# Designing a minibinder against the acetolactate synthase small subunit

The binder covers a surface formed by two helices and their adjoining loops on the small subunit of acetolactate synthase from Methanopyri. Leucines and alanines give this patch a nonpolar middle, while its rim is polar and largely acidic. The binder is a helical protein of 89 residues.

Target sequence: MLVKGGCELSKRRVLSVLVKDRPGVMQRVSGLFRRRGFNIDSIAEGPSEREGLARMTLTVKGNEQTIEQVVKQLNKLVDVIKVSELDPERTVERQLALVKIRTKDRARAAELARAAGAEVVDVGRETITVEIVGEPQDVESLLELMKDIGNIVEIARTGIVAMERET

Starting binder: RSEAERKAQAIRLKANAREWLKGVNEARSNEEAIAASQAFLSYFDKDDRVKFKEAFKRAMREVRAELKGGERLTLRAVLQRVAEILISQ

Folding the sequences together gives this model.
Amino acid sequence: MLVKGGCELSKRRVLSVLVKDRPGVMQRVSGLFRRRGFNIDSIAEGPSEREGLARMTLTVKGNEQTIEQVVKQLNKLVDVIKVSELDPERTVERQLALVKIRTKDRARAAELARAAGAEVVDVGRETITVEIVGEPQDVESLLELMKDIGNIVEIARTGIVAMERET
Amino acid sequence: RSEAERKAQAIRLKANAREWLKGVNEARSNEEAIAASQAFLSYFDKDDRVKFKEAFKRAMREVRAELKGGERLTLRAVLQRVAEILISQ
Repeated sequence: MLVKGGCELSKRRVLSVLVKDRPGVMQRVSGLFRRRGFNIDSIAEGPSEREGLARMTLTVKGNEQTIEQVVKQLNKLVDVIKVSELDPERTVERQLALVKIRTKDRARAAELARAAGAEVVDVGRETITVEIVGEPQDVESLLELMKDIGNIVEIARTGIVAMERET
Repeated sequence: RSEAERKAQAIRLKANAREWLKGVNEARSNEEAIAASQAFLSYFDKDDRVKFKEAFKRAMREVRAELKGGERLTLRAVLQRVAEILISQ
């Protein structure tokens, strides 16, 4: 995403945070961000590749100083094992959304959804449910486009997961 | 002949995309544009669907970048751009 004027007023950074897999860790991270006023766009958490540890993927907005503070403050939490700041030029990001759409013509809606790159995962009596997987901006755009295929009944979407690419 | 077959397929795809763009441009409603698009998709073989999906992703990003304040991304605008991309290739 580009900001007009040449210089960015705010930056977007993705953090990969390895934490102990204990009750209350998410609450402590959320509390820290609320107390400090950090702008978090997305949080995703799940078991990591290391037993007993979970990985949180955090998307944060702020200037460089704010992002440095987020990293510093996260590192102070006793349950945080490692904070990795992902390189914005070499990061794979993904989000998944499920969208239930009410439509009078389910076959047409399904065909267009598939053509747009979505997957039809359920066909109900008056609805279809589609799965959208992709880069966050593309998921957002596809969700907007689904409004033209039918009436949106329900959206369920994940936080963003991310990993640095090797190439 | 592999080159000749690819050239003939490209010509056919462009011709179909031009007819499709005309249908989308002449549509009087979002629903009519969607119906024209359904008909167009019926002409696609497997390789054409890959090209369509790539063009769709590109079109979606280009149209989104061109939106003015207050405008929303619409399927009709994206489909029009997909047709233009397919014609120009």

Every structure and binding effect described here is computed, and none has been measured.

At the start, the binder lays Ile34, Leu41, Phe52, Phe56, Met60, Leu73, Leu75 and Val78 across the target's Leu112, Ala115, Ala116, Leu142 and Leu145. Around them, binder Glu31, Arg61 and Arg72 form salt bridges with the rim. Each trial makes one or more swaps in the best design so far and is judged against it.

## Helix 1 and the contact face of helix 2

The first trial, Lys7Arg, leaves predicted binding about the same. Neither side chain makes a lasting contact with the target from this spot in binder helix 1, and both are positive, so the interface has little reason to change. Lysine stays.

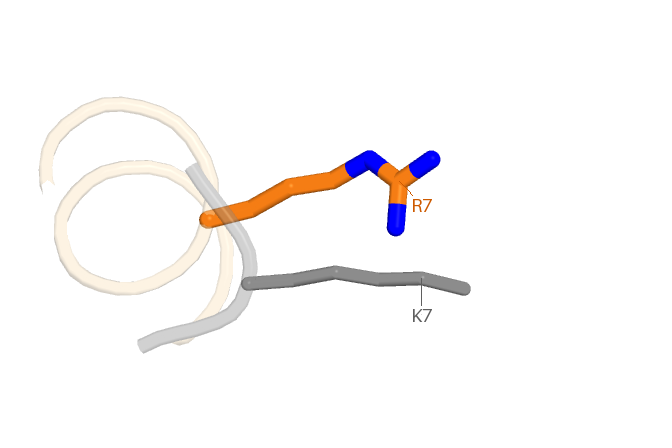
Lys7Arg, with the old side chain gray and the new one orange; target residues are blue in close-ups, but none is near enough to appear here. Only one of the repeated predictions is pictured each time, with dashes for its possible hydrogen bonds; some don't hold up in repeat predictions, and the text doesn't count them.

Ser37Asn, in helix 2, gives a poorer predicted binder. Serine has no regular partner on the target, and asparagine only grazes target Leu112. A larger polar group may be awkward beside a leucine side chain, which offers it no hydrogen bond. The swap is dropped.

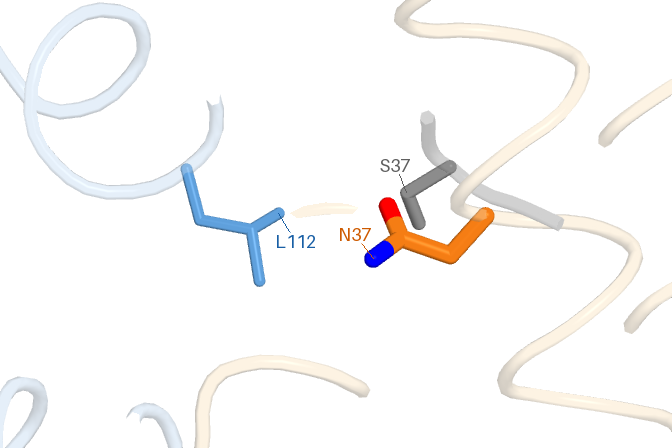
Ser37Asn beside target Leu112.

One helical turn along, Leu41Asp is disfavored by the calculation. Leucine rests against target Glu111 and Ala115, whereas aspartate gives up that packing and brings a negative charge close to Glu111. Lost nonpolar contact and repulsion probably both matter, despite a new contact between binder Leu75 and target Leu112. Leucine is retained.

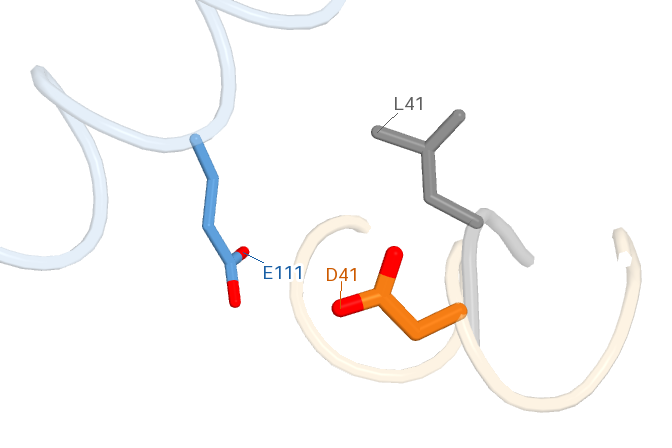
Leu41Asp near target Glu111, with the old binder laid onto the new pose.

## Helices 3 and 4

Phe52Tyr/Lys57Glu/Arg76Gly has an essentially neutral predicted effect. In helix 3, tyrosine keeps phenylalanine's contact with target Ala115 and adds a hydrogen bond to its backbone, while glutamate loses lysine's faint touch on target Asp138. Position 76, in helix 4, engages the target in neither form. Binder Phe56 and Leu75 also pick up target Ala115 and Leu112, respectively. Gains and losses may cancel, or all may be small, and none of these swaps is kept.

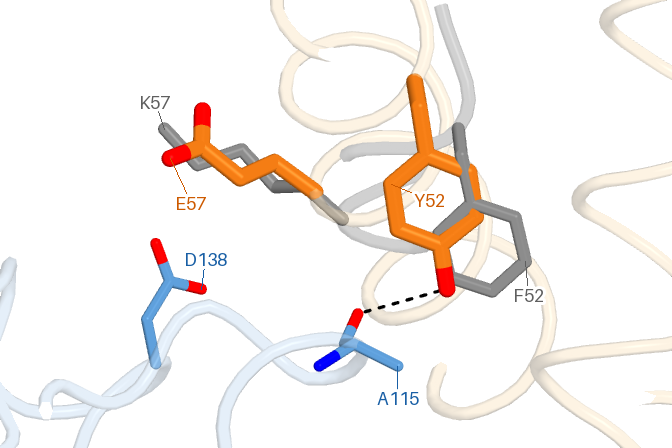
Phe52Tyr and Lys57Glu with target Ala115 and Asp138.

Leu75Pro, in helix 4, is predicted to diminish binding greatly. Both residues lie against target Leu145 and Asp148, but only leucine makes a backbone hydrogen bond to Asp138's fellow rim aspartate, Asp148. Proline has no amide hydrogen to donate, which likely explains much of the cost. Contacts shift elsewhere too: binder Gln38 stops packing against target Arg108, and binder Lys57 replaces Met60 against target Asp138. The starting design remains the best so far.

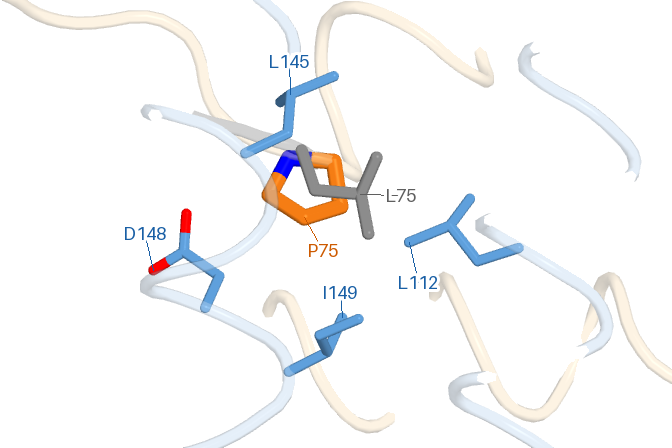
Leu75Pro among target Leu112, Leu145, Asp148 and Ile149.

## Helix 1, behind the interface

Glu19Asp yields a better predicted binder. The swap shortens an acidic side chain by one carbon, and neither version holds on to the target. Elsewhere, however, binder Arg49 gains a salt bridge with target Glu111, and binder Leu75 settles against target Leu112. The benefit may therefore be indirect, through the way the binder's helices sit. Asp19 is carried forward.

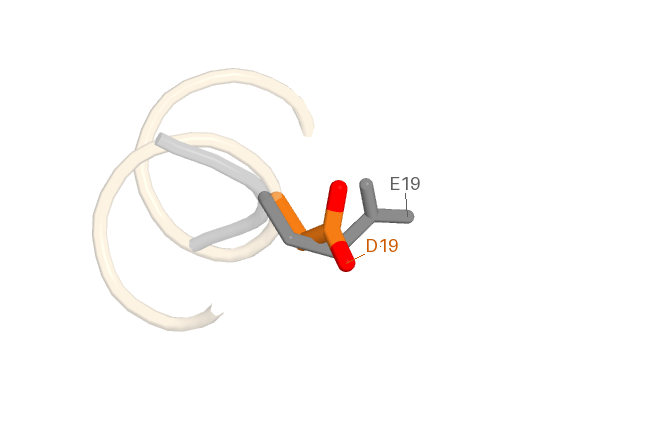
Glu19Asp, with no target residue close enough to draw.

## Where helices 2 and 3 meet the charged rim

Ile34Arg/Lys53Ile/Arg61Lys is strongly disfavored by the calculation. Beforehand, binder Ile34 nestles against target Arg108 and Leu112, Lys53 leans on target Gly117, and Arg61 pairs with target Glu135 and Asp138. Afterward the binder cannot be placed reliably, so its new contacts are unknown. An arginine next to target Arg108 could be repelled, but this trial cannot assign blame to any one swap. All three are discarded.

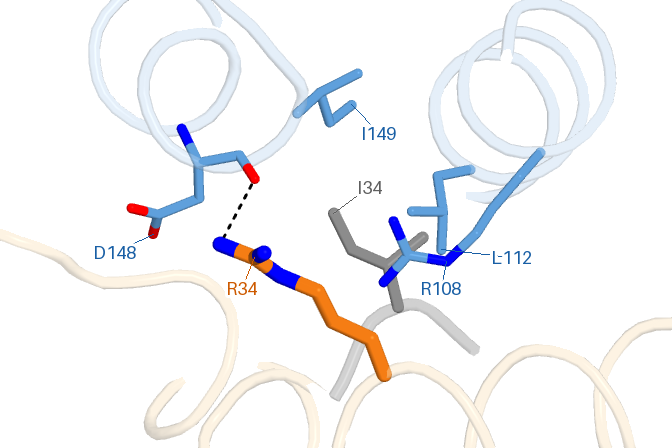
Ile34Arg with target Arg108, Leu112, Asp148 and Ile149.

The predicted effect of Leu41Tyr is negative. Tyrosine touches target Ala115 as leucine does, but farther along helix 2, Asn30 loses its hydrogen bond and packing with target Asp148, and Ile34 trades target Arg108 for Asp148. The bulky ring may displace the helix. Together with the aspartate result, this suggests that position 41 suits a medium-sized nonpolar side chain, and leucine stays.

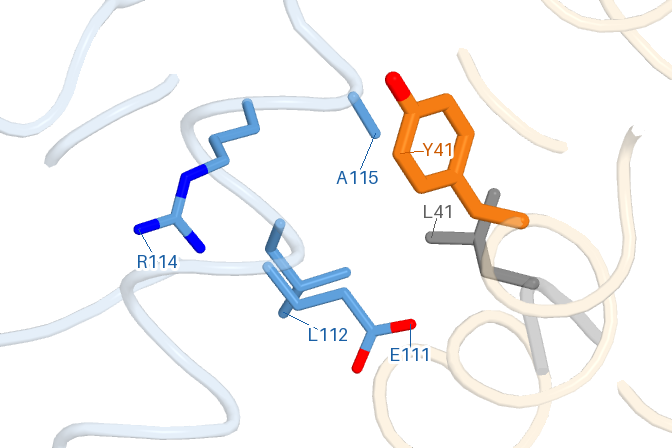
Leu41Tyr with target Glu111, Leu112, Arg114 and Ala115.

Arg61Lys, now tried alone, makes a poorer predicted binder. From helix 3, lysine forms salt bridges with the same target residues, Glu135 and Asp138, although binder Leu75 loses touch with target Leu112. Arginine's broad guanidinium group may span two carboxylates better than lysine's single amino group can. Arginine is kept.

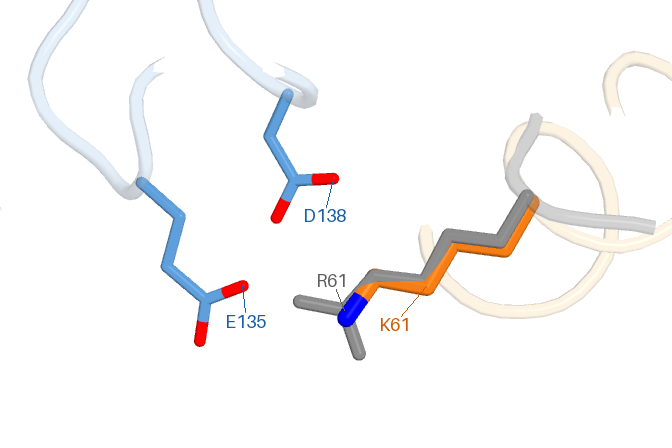
Arg61Lys facing target Glu135 and Asp138.

Arg49Asp, earlier in the same helix, is predicted to diminish binding. Arginine's salt bridge to target Glu111 disappears, and aspartate finds no replacement partner, as might be expected of one acid near another. Binder Asn30 and Ile34 also come away from target Asp148 and Arg108, respectively. The swap is not adopted.

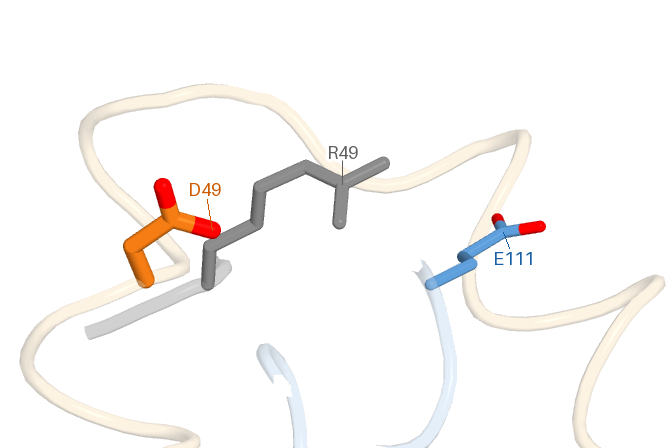
Arg49Asp with target Glu111.

The calculation disfavors Ala35Leu, in helix 2. Alanine fits against target Arg108, yet the larger leucine hardly makes contact. Binder Ile34 loses Arg108 as well, and Asn30 separates from target Asp148, while Leu75 gains target Leu145. A small side chain seems to let this part of the helix approach closely, and alanine remains.

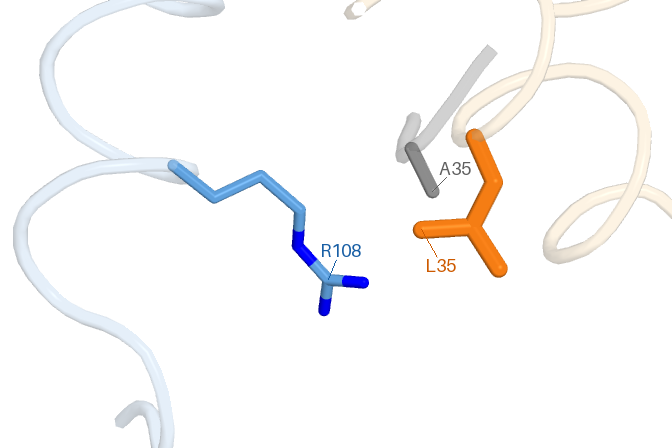
Ala35Leu next to target Arg108.

Lys53Glu, in helix 3, produces a far poorer predicted binder. Lysine lies against Gly117 in a target loop, whereas glutamate merely brushes target Arg114 and Ala115. Hydrogen bonds from binder Asn30 to target Asp148 and from binder Gln38 to target Arg108 are lost too. Glutamate may be unable to reproduce lysine's long reach, and its charge probably suits this acidic surface poorly. Lysine is retained.

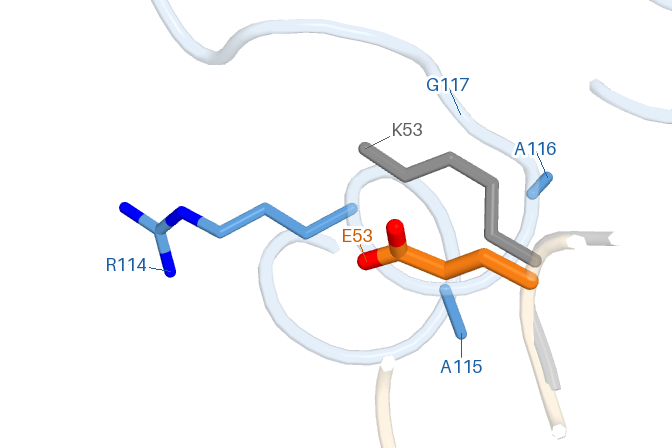
Lys53Glu with target Arg114, Ala115, Ala116 and Gly117.

For Ile34Thr, in helix 2, the predicted effect is strongly negative. Isoleucine covers target Arg108 and Leu112, but threonine keeps only a glancing contact with Arg108. The links from binder Asn30 to target Asp148 and from binder Arg49 to target Glu111 also break. Both side chains branch at the beta carbon, so the difference points to isoleucine's size and nonpolar character. The best design so far still carries only Glu19Asp.

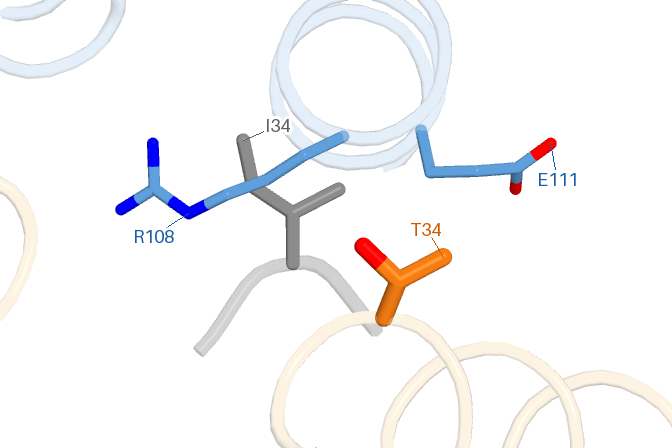
Ile34Thr with target Arg108 and Glu111, the old binder superimposed on the new pose.

## Positions away from the contact face

Asn16Arg, in helix 1, is predicted to boost binding. Neither residue has a persistent contact with the target, so the contacts do not explain the gain. Arginine generally favors helices more than asparagine does, and its charge might complement the acidic site from a distance. Arg16 joins Asp19 in the best design so far.

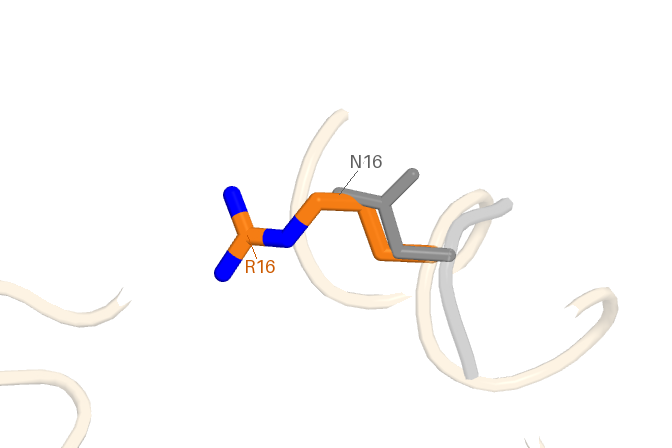
Asn16Arg, with no target residue within drawing range.

Phe40Tyr, in helix 2, makes no appreciable difference to predicted binding. The swap adds a hydroxyl to the aromatic ring, and neither ring engages the target consistently. Phenylalanine stays in the best design so far.

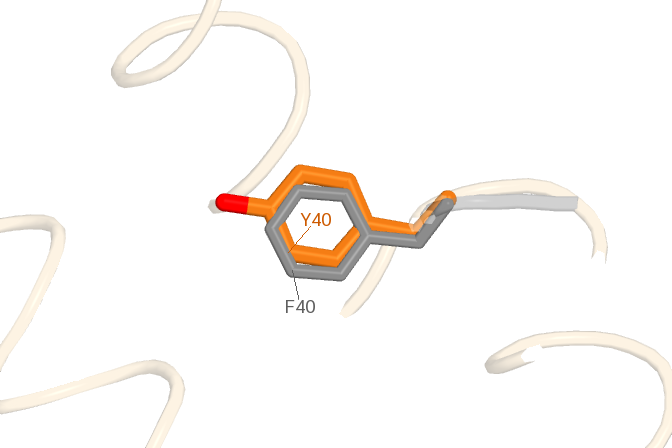
Phe40Tyr, with no target residue near enough to show.

Ala33Leu/Phe40Tyr/Phe44Met is favored by the calculation. Positions 33 and 40 lie in helix 2 and position 44 in the following loop, and none makes a stable target contact before or after. Altered packing within the binder is a possible cause. Because Phe40Tyr alone is neutral, the gain appears to need at least one of the other swaps, but their shares cannot be separated. All three are kept.

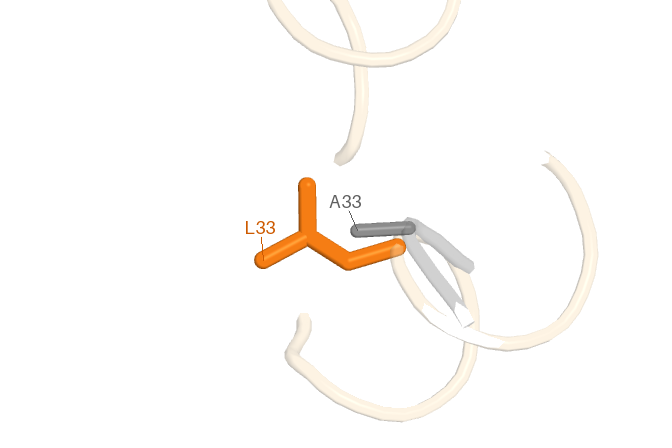
Ala33Leu, with no target residue close enough to include.

## The whole interface

The best design overall carries Asn16Arg/Glu19Asp/Ala33Leu/Phe40Tyr/Phe44Met. It is a far better predicted binder than the starting design, and its interface is modelled with confidence.

Final binder: RSEAERKAQAIRLKARARDWLKGVNEARSNEELIAASQAYLSYMDKDDRVKFKEAFKRAMREVRAELKGGERLTLRAVLQRVAEILISQ

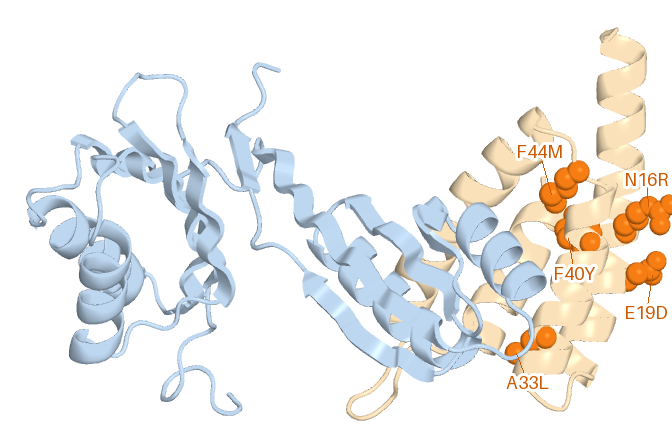
The final complex, with the target pale blue, the binder pale orange and the side chains that differ from the start as orange spheres.

None of the retained swaps makes a steady contact with the target, so positions behind the interface deserve attention. At the interface itself, the predictions favor nonpolar side chains of fitting size over the middle of the site: binder Ile34 against target Arg108, Leu112 and Ile149, and Leu41 against target Leu112 and Ala115, with a small alanine at position 35. Binder Leu75 supplies both packing and a backbone hydrogen bond to target Asp148. An aromatic ring at position 52 covers target Ala115. Binder Phe56, Met60, Leu73 and Val78 surround target Leu145, although no trial varies them.

Around the rim, the predictions favor long, positive side chains: binder Arg49 for target Glu111, Lys53 beside target Gly117, and arginine rather than lysine at position 61 for target Glu135 and Asp138. Binder Arg64 and Arg72, also unvaried, extend the pattern to target Glu144 and Asp148. The calculations argue against acids at binder positions 41, 49 and 53, proline at 75, a small polar residue at 34, and the bulkier replacements tried at 35, 37 and 41.